Changing a nanobody's side chains against a DUF1828 protein

The target is a DUF1828 domain-containing protein from Ligilactobacillus agilis, and the sequence used here may be a single domain of it. The binder is a nanobody. This is a computational study, so every structure and binding outcome is a prediction and none comes from an assay.

Target sequence: MQTNLISNVMPIDNDSVVITSIAVDYLHDSIEIFKNKDGVLSDDGYTFNNLVNLLDFAKSWDNDEIERVCSRYGCTFNGDTSELICESGNIVYFIQCLTAVEAHVSALANFRVFSSVDKELSSLIDTLDNSQN

Starting nanobody: EVQLVESGGGLVQAGESLRLSCAASGSISYIREMGWYRQPPGKQREGVAAINSRGNAEYAESVKGRFAISKANAKNTVYLQMNSLRPEDTAVYYCKVWLPRRQYWGQGTQVTVSS

Folding the sequences together gives this model.
């Protein structure tokens, strides 16, 4: 698996590389990962741009929720640069993080489009969950 | 440094077509993606279409089926064919070129669609 996950590595300056994976993003493009000289991984803001700017899912993007999703994989979101970041350099966890962020945002965006009561339903579910134990 | 030259905007009537072009020149080692964004009057800039280094294209839902993005690799040029234009397509259209760790934006070209 690990030897087949990466299809290409290309230097982009003296100290950084672009890693191309066989995994694909929500838009069915190969996921590209930037690795700096310190081994820190970044998506260069690509996930935020695709979901928020291109697909117009801004209403489903909440920085605190994205940070929680990222933390499950040891990753973070930088709200100033719009980057998803993995300081550990674990490429597998980072790809899983990117995929989980896309799934989270797109699922919320799709449900909001199809239901006029989706927000009130979510509140009711949260209330029921809290009242059951 | 990278320079972007946009062309093709203008005033058209609803139902007509326009083709935008954007040529990138300068110190270009690798273009990750080229795309088009637009800013409608009084609104924030929004994505329209993008095409990556492998030629895979993606579109905003509002333009899918009406707009087509393409590129000429040898010229580092991206095109946006805009068909069946509607008044709500009126906006300043910006070319964006993503090089790793750097994004370059065109100056914008006005597209106005009258009813």
């Amino acid at each position: 698996m690990q030897t087949n996950l990466i299809s290409n590595v290309m230097p982009i300056d003296n100290d950084s590389v672009v890693i191309t994976s066989i995994a694909v993003d929500y838009l069915h493009d190969s996921i590209e990962i930037f690795k700096n000289k310190d081994g820190v991984l970044s998506d260069d803001g690509y996930t935020f741009n695709n979901l928020v700017n291109l697909l117009d899912f801004a209403k489903s993007w909440d920085n605190d929720e994205i940070e929680r999703v990222c933390s499950r994989y040891g990753c973070t979101f930088n709200g100033d640069t719009s980057e998803l970041i993995c300081e550990s350099g674990n490429i597998v966890y980072f790809i899983q993080c990117l995929t989980a962020v896309e799934a989270h945002v797109s699922a919320l965006a799709n449900f909001r489009v199809f239901s006029s009561v989706d927000k009130e339903l979510s509140s009711l579910i949260d209330t029921l969950d809290n009242s059951q134990n | 440094e990278v320079q972007l030259v946009e062309s093709g905007g203008g005033l058209v009537q609803a139902g007509e077509s326009l083709r935008l072009s954007c040529a990138a020149s300068g110190s270009i080692s690798y273009i990750r993606e080229m795309g088009w964004y637009r800013q409608p009057p009084g609104k924030q800039r929004e994505g329209v279409a993008a095409i990556n280094s492998r030629g895979n294209a993606e579109y905003a839902e509002s333009v899918k089926g009406r707009f087509a993005i393409s590129k000429a690799n040898a010229k580092n040029t991206v095109y946006l064919q805009m068909n069946s234009l509607r008044p709500e397509d009126t906006a300043v259209y910006y070319c964006k070129v993503w090089l790793p760790r750097r994004q370059y934006w065109g100056q914008g070209t006005q597209v106005t669609v009258s009813s």

Residues are numbered sequentially along each chain, without an antibody numbering scheme. The site on the target includes strand residues Met10, Ile12, Val18, Glu32 and Phe34, loop residues Leu27 to Ser30, Asp44 and Gly45, and a helical surface bearing Tyr46, Asn49, Asn50, Leu54 and Leu55. At the start, the nanobody's CDR1 meets Met10, Glu32, Asp44 and Tyr46. CDR2 lies against Leu27, Asp29, Ser30 and Leu54, while CDR3 reaches the strands, Asp44 and the helix. Each variant is compared with its parent, the best design up to that point.

The first variant changes the binder's Arg54 to Glu in CDR2, and predicted binding is stronger. The arginine only packs against the target's Ser30, whereas the glutamate hydrogen bonds to both its side chain and its backbone. This pairing seems to outweigh the cost of placing a negative charge near the target's Asp29. The variant becomes the parent.

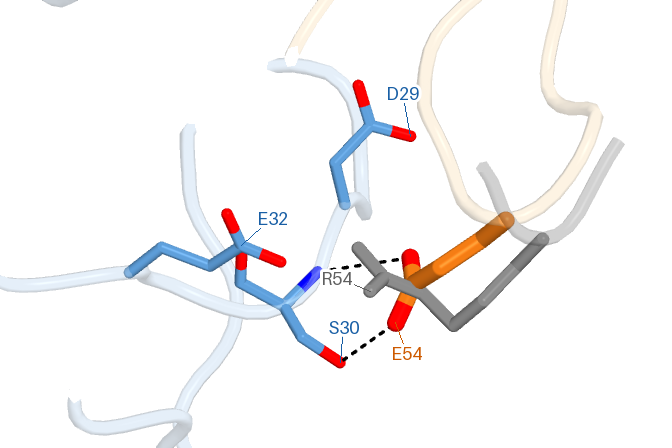
Arg54 to Glu beside Asp29, Ser30 and Glu32, with the old side chain gray, the new one orange and target residues blue. These views use one predicted model apiece and draw its polar contacts as dashes; the text goes by what most predictions agree on, which may be fewer bonds.

Changing the binder's Arg102 to Gly in CDR3 gives a large predicted loss. The arginine only grazes the target's Asp44, yet the variant has no reliably modelled binding position. So faint a contact does not explain the result, though glycine may loosen the loop, and a positive charge may help near an acidic surface.

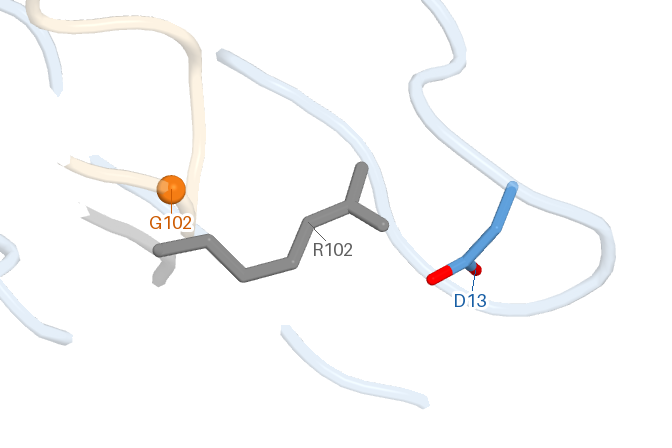
Arg102 to Gly, with the target's Asp13.

With the binder's Arg32 changed to Tyr in CDR1, the nanobody is predicted to bind much more weakly. Arg32 packs against the target's Glu32 and Tyr46 and forms a salt bridge with that glutamate. The tyrosine variant cannot be placed with confidence, plausibly because a rigid, neutral ring can neither pair with the charge nor fit the same space.

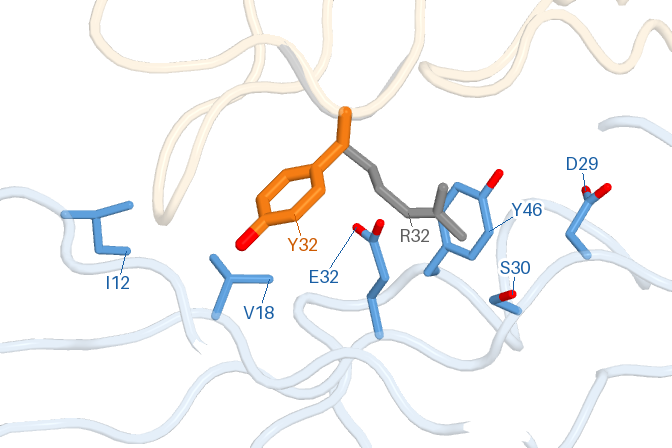
Arg32 to Tyr, laid onto the parent's pose near the target's Glu32 and Tyr46.

Next, the binder's Glu33 changes to Thr in CDR1, and the predicted effect is strongly negative. Glu33 hydrogen bonds to the target's Tyr46, and no dependable complex emerges with threonine. Though polar, threonine is short and branches near the backbone, so it may fail to reach the helix.

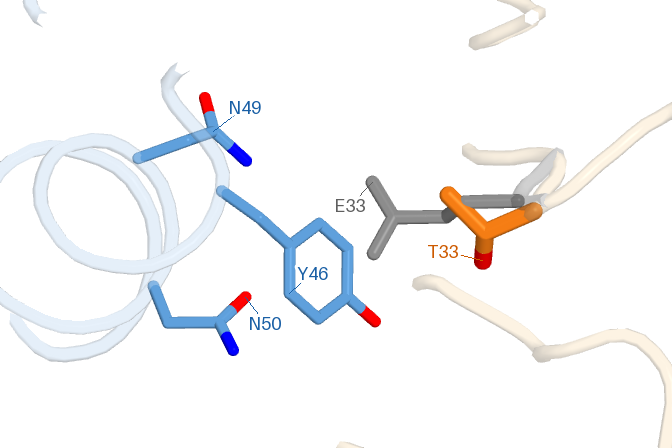
Glu33 to Thr, laid onto the parent's pose by Tyr46, Asn49 and Asn50.

When the binder's Trp98 changes to Asn in CDR3, predicted binding is far weaker. The tryptophan hydrogen bonds to the target's Asp44 and lies across Gly45, Tyr46 and Asn49. With asparagine the binding position becomes uncertain. A small amide can donate a hydrogen bond, but probably cannot replace the ring's broad packing surface.

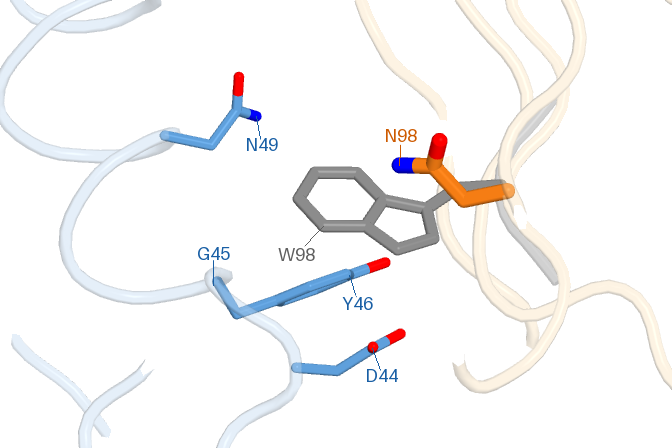
Trp98 to Asn, facing Asp44, Gly45, Tyr46 and Asn49.

Changing the binder's Glu54 to Gln leaves predicted binding about the same. Glutamine removes the like charge near the target's Asp29 and still hydrogen bonds to Ser30, but loses the bond to its backbone. Elsewhere, a bond from the binder's Lys96 to the target's Asn49 disappears. These effects may cancel, and the parent keeps Glu54.

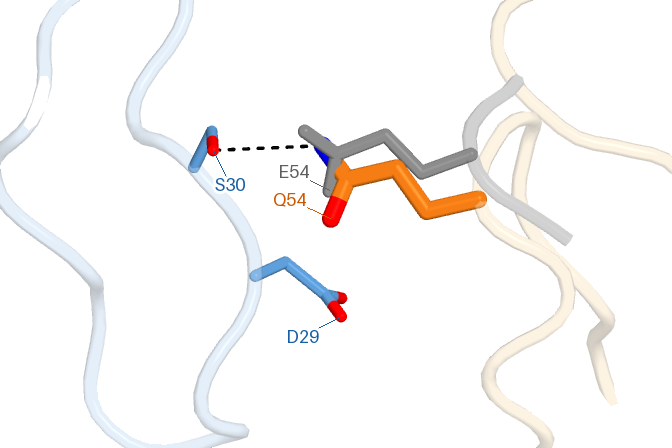
Glu54 to Gln, beside Asp29 and Ser30.

Another variant changes the binder's Trp98 to Asp, for a large predicted loss. No trustworthy arrangement replaces the tryptophan's contacts. Aspartate lacks both the ring and its hydrogen bond donor, and would probably bring a negative charge close to the target's Asp44.

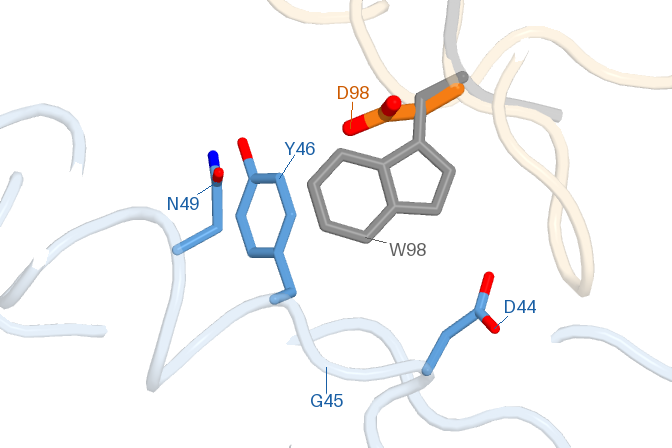
Trp98 to Asp, laid onto the parent's pose by Asp44, Gly45, Tyr46 and Asn49.

Changing the binder's Trp98 to Thr also makes predicted binding much weaker, again without a well-defined complex. Neutral and charged replacements fare alike, which suggests that the shared problem is losing the large ring against the target's Gly45, Tyr46 and Asn49. Trp98 stays.

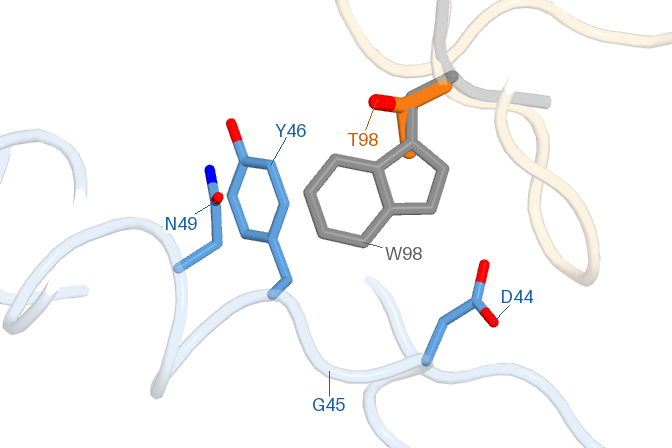
Trp98 to Thr, laid onto the parent's pose by Asp44, Gly45, Tyr46 and Asn49.

With the binder's Glu58 changed to Leu in CDR2, the nanobody is predicted to bind more tightly. The glutamate sits against the target's Leu27, Leu54 and Leu55, while the leucine packs on Asn50. Elsewhere, the binder's Arg32 gains a hydrogen bond to the backbone of the target's Glu32, and the binder's Ala50 and Glu54 settle against Leu54 and Ser30, respectively. The benefit may come from taking a charge away from a greasy patch, where it is costly to shield from water. This variant is the new parent.

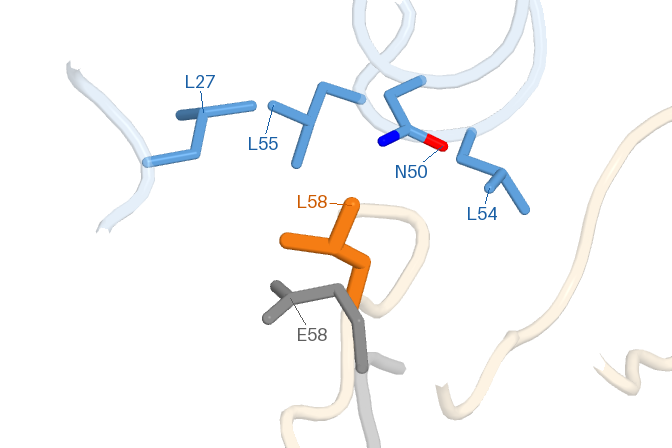
Glu58 to Leu, among the target's Leu27, Asn50, Leu54 and Leu55.

The next variant changes the binder's Tyr30 to Lys and Arg32 to Lys together, and the predicted effect is negative. Tyr30 packs on the target's Met10 and Glu32 and hydrogen bonds to the latter, whereas Lys30 offers only a salt bridge to that glutamate. Lys32 keeps the packing on Tyr46 but loses the arginine's salt bridge, its packing on Glu32 and Phe34, and its bonds to the backbone of Glu32 and Asp43. Charge alone appears a poor substitute for these flat, hydrogen-bonding groups, although the loss cannot be assigned to either change.

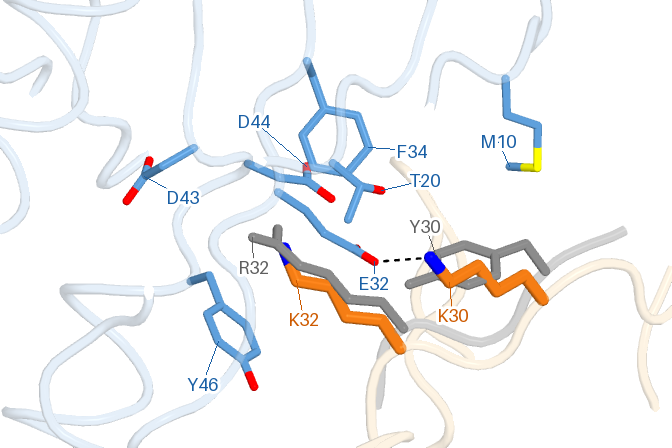
Tyr30 to Lys and Arg32 to Lys, near the target's Met10, Glu32, Phe34, Asp43 and Tyr46.

Changing the binder's Ser53 to Arg in CDR2 has a neutral predicted effect. Both side chains merely brush the target's Glu32, and no salt bridge forms. An opposite charge nearby seems to offer little unless it actually pairs, so Ser53 remains.

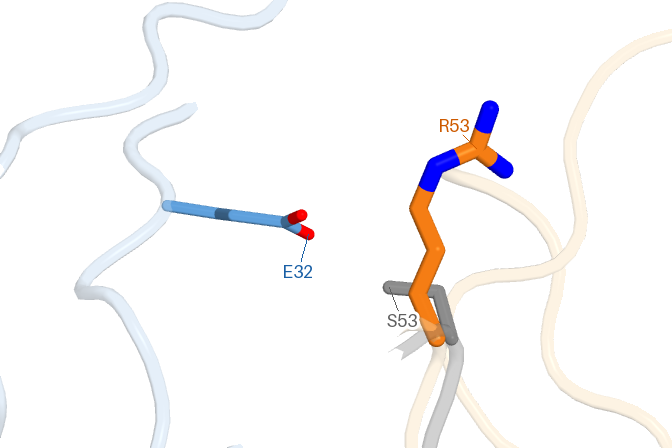
Ser53 to Arg, with the target's Glu32.

When the binder's Tyr59 changes to His in CDR2, predicted binding is essentially unchanged. Tyrosine makes only glancing contact with the target's Leu54 and Leu55, and histidine with Leu54. The position is probably too peripheral for this swap to matter, and Tyr59 stays.

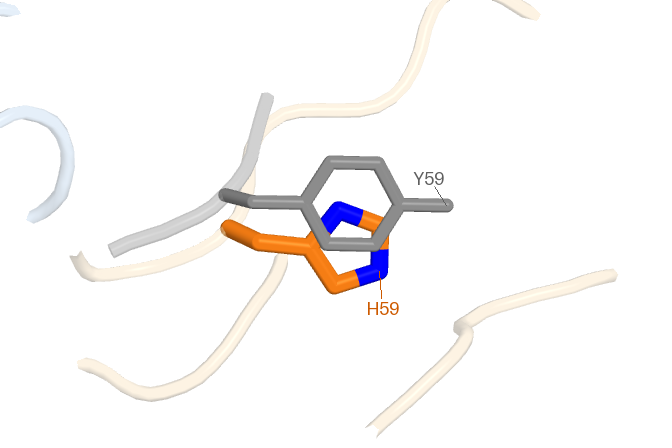
Tyr59 to His, with no target residue close enough to be drawn.

Changing the binder's Glu54 to Asn brings no clear predicted gain or loss. The shorter amide sheds the negative charge and keeps a hydrogen bond to the target's Ser30, though not the packing or the backbone bond. Elsewhere, the binder's Asn52 gains packing on Asp29, while its Asn56 and Arg32 lose hydrogen bonds. Glu, Gln and Asn all bond to Ser30, suggesting that this matters more than charge. Glu54 is retained.

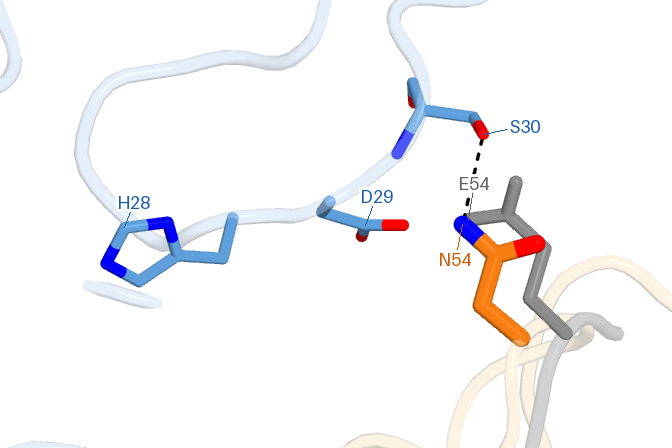
Glu54 to Asn, beside His28, Asp29 and Ser30.

With the binder's Ala50 changed to Met in CDR2, predicted binding is weaker. Both residues pack on the target's Leu54, so the extra bulk finds no new partner. The binder's Leu58 gains contact with Leu54, but its Glu33 loses packing on Tyr46, its Glu54 loses packing on Ser30, and its Arg32 loses a bond to the target's backbone. Methionine may be nudging the surfaces out of register, and Ala50 stays.

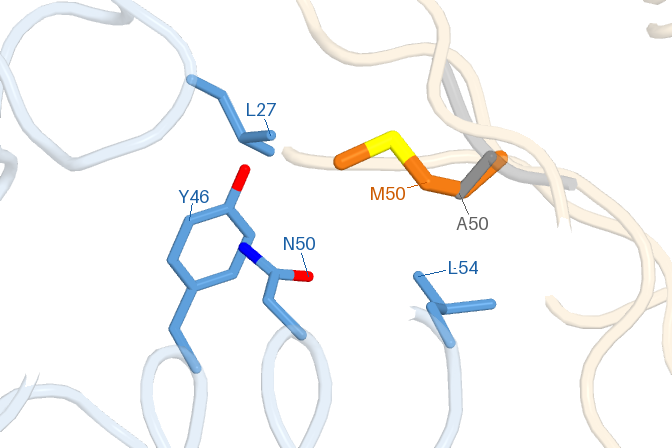
Ala50 to Met, near the target's Leu27, Tyr46, Asn50 and Leu54.

Changing the binder's Glu33 to Gln in CDR1 along with Ala57 to Thr in CDR2 gives a predicted gain. Glutamine keeps the glutamate's length and its packing on the target's Tyr46, and adds a hydrogen bond to Asn50. Neither residue at position 57 touches the target steadily. Elsewhere, the binder's Asn52 and Leu58 gain packing on Asp29 and Leu54, respectively. The contacts make Gln33 the likelier contributor, but neither change is tested alone. Both are carried forward.

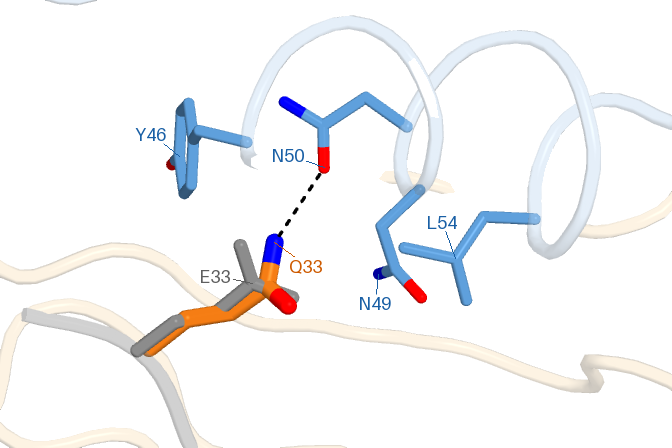
Glu33 to Gln, facing Tyr46, Asn49, Asn50 and Leu54.

That variant is the best design overall, combining Glu33 to Gln, Arg54 to Glu, Ala57 to Thr and Glu58 to Leu. It has a confidently modelled interface and is predicted to bind much more tightly than the starting nanobody.

Final nanobody: EVQLVESGGGLVQAGESLRLSCAASGSISYIRQMGWYRQPPGKQREGVAAINSEGNTLYAESVKGRFAISKANAKNTVYLQMNSLRPEDTAVYYCKVWLPRRQYWGQGTQVTVSS

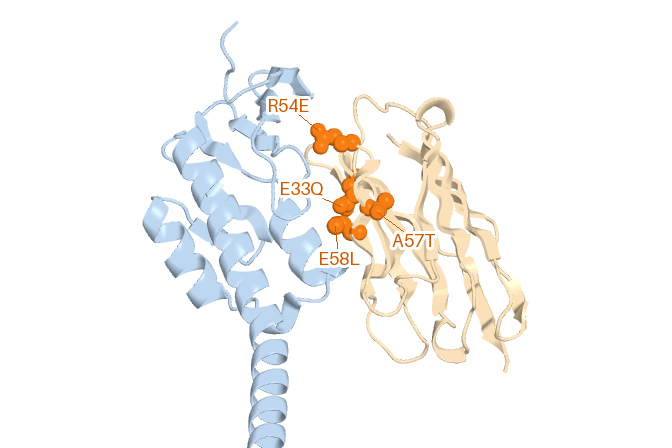
The final complex, with the target pale blue, the binder pale orange and side chains that differ from the start as orange spheres.

Against this target, the predictions favor keeping the binder's Trp98 across the start of the helix, its Arg32 paired with the target's Glu32, and its Tyr30 on Met10. They also favor keeping Arg102 despite its marginal contact. Position 33 appears to need a long polar side chain near Tyr46 and Asn50, and position 54 a hydrogen bond partner for Ser30. By the target's leucines, the preference is for uncharged Leu at 58 and small Ala at 50. The binder's Pro100 on the hydrophobic strands, Arg101 by Asp44 and Glu83, Asn52 and Asn56 by Asp29, and Tyr37 and Lys96 by Asn49 also support the modelled interface, though none is varied.

The predictions disfavor small polar residues at 98, tyrosine at 32, threonine at 33, glycine at 102, methionine at 50, and lysines together at 30 and 32. The changes tried at the peripheral positions 53 and 59 offer no predicted advantage.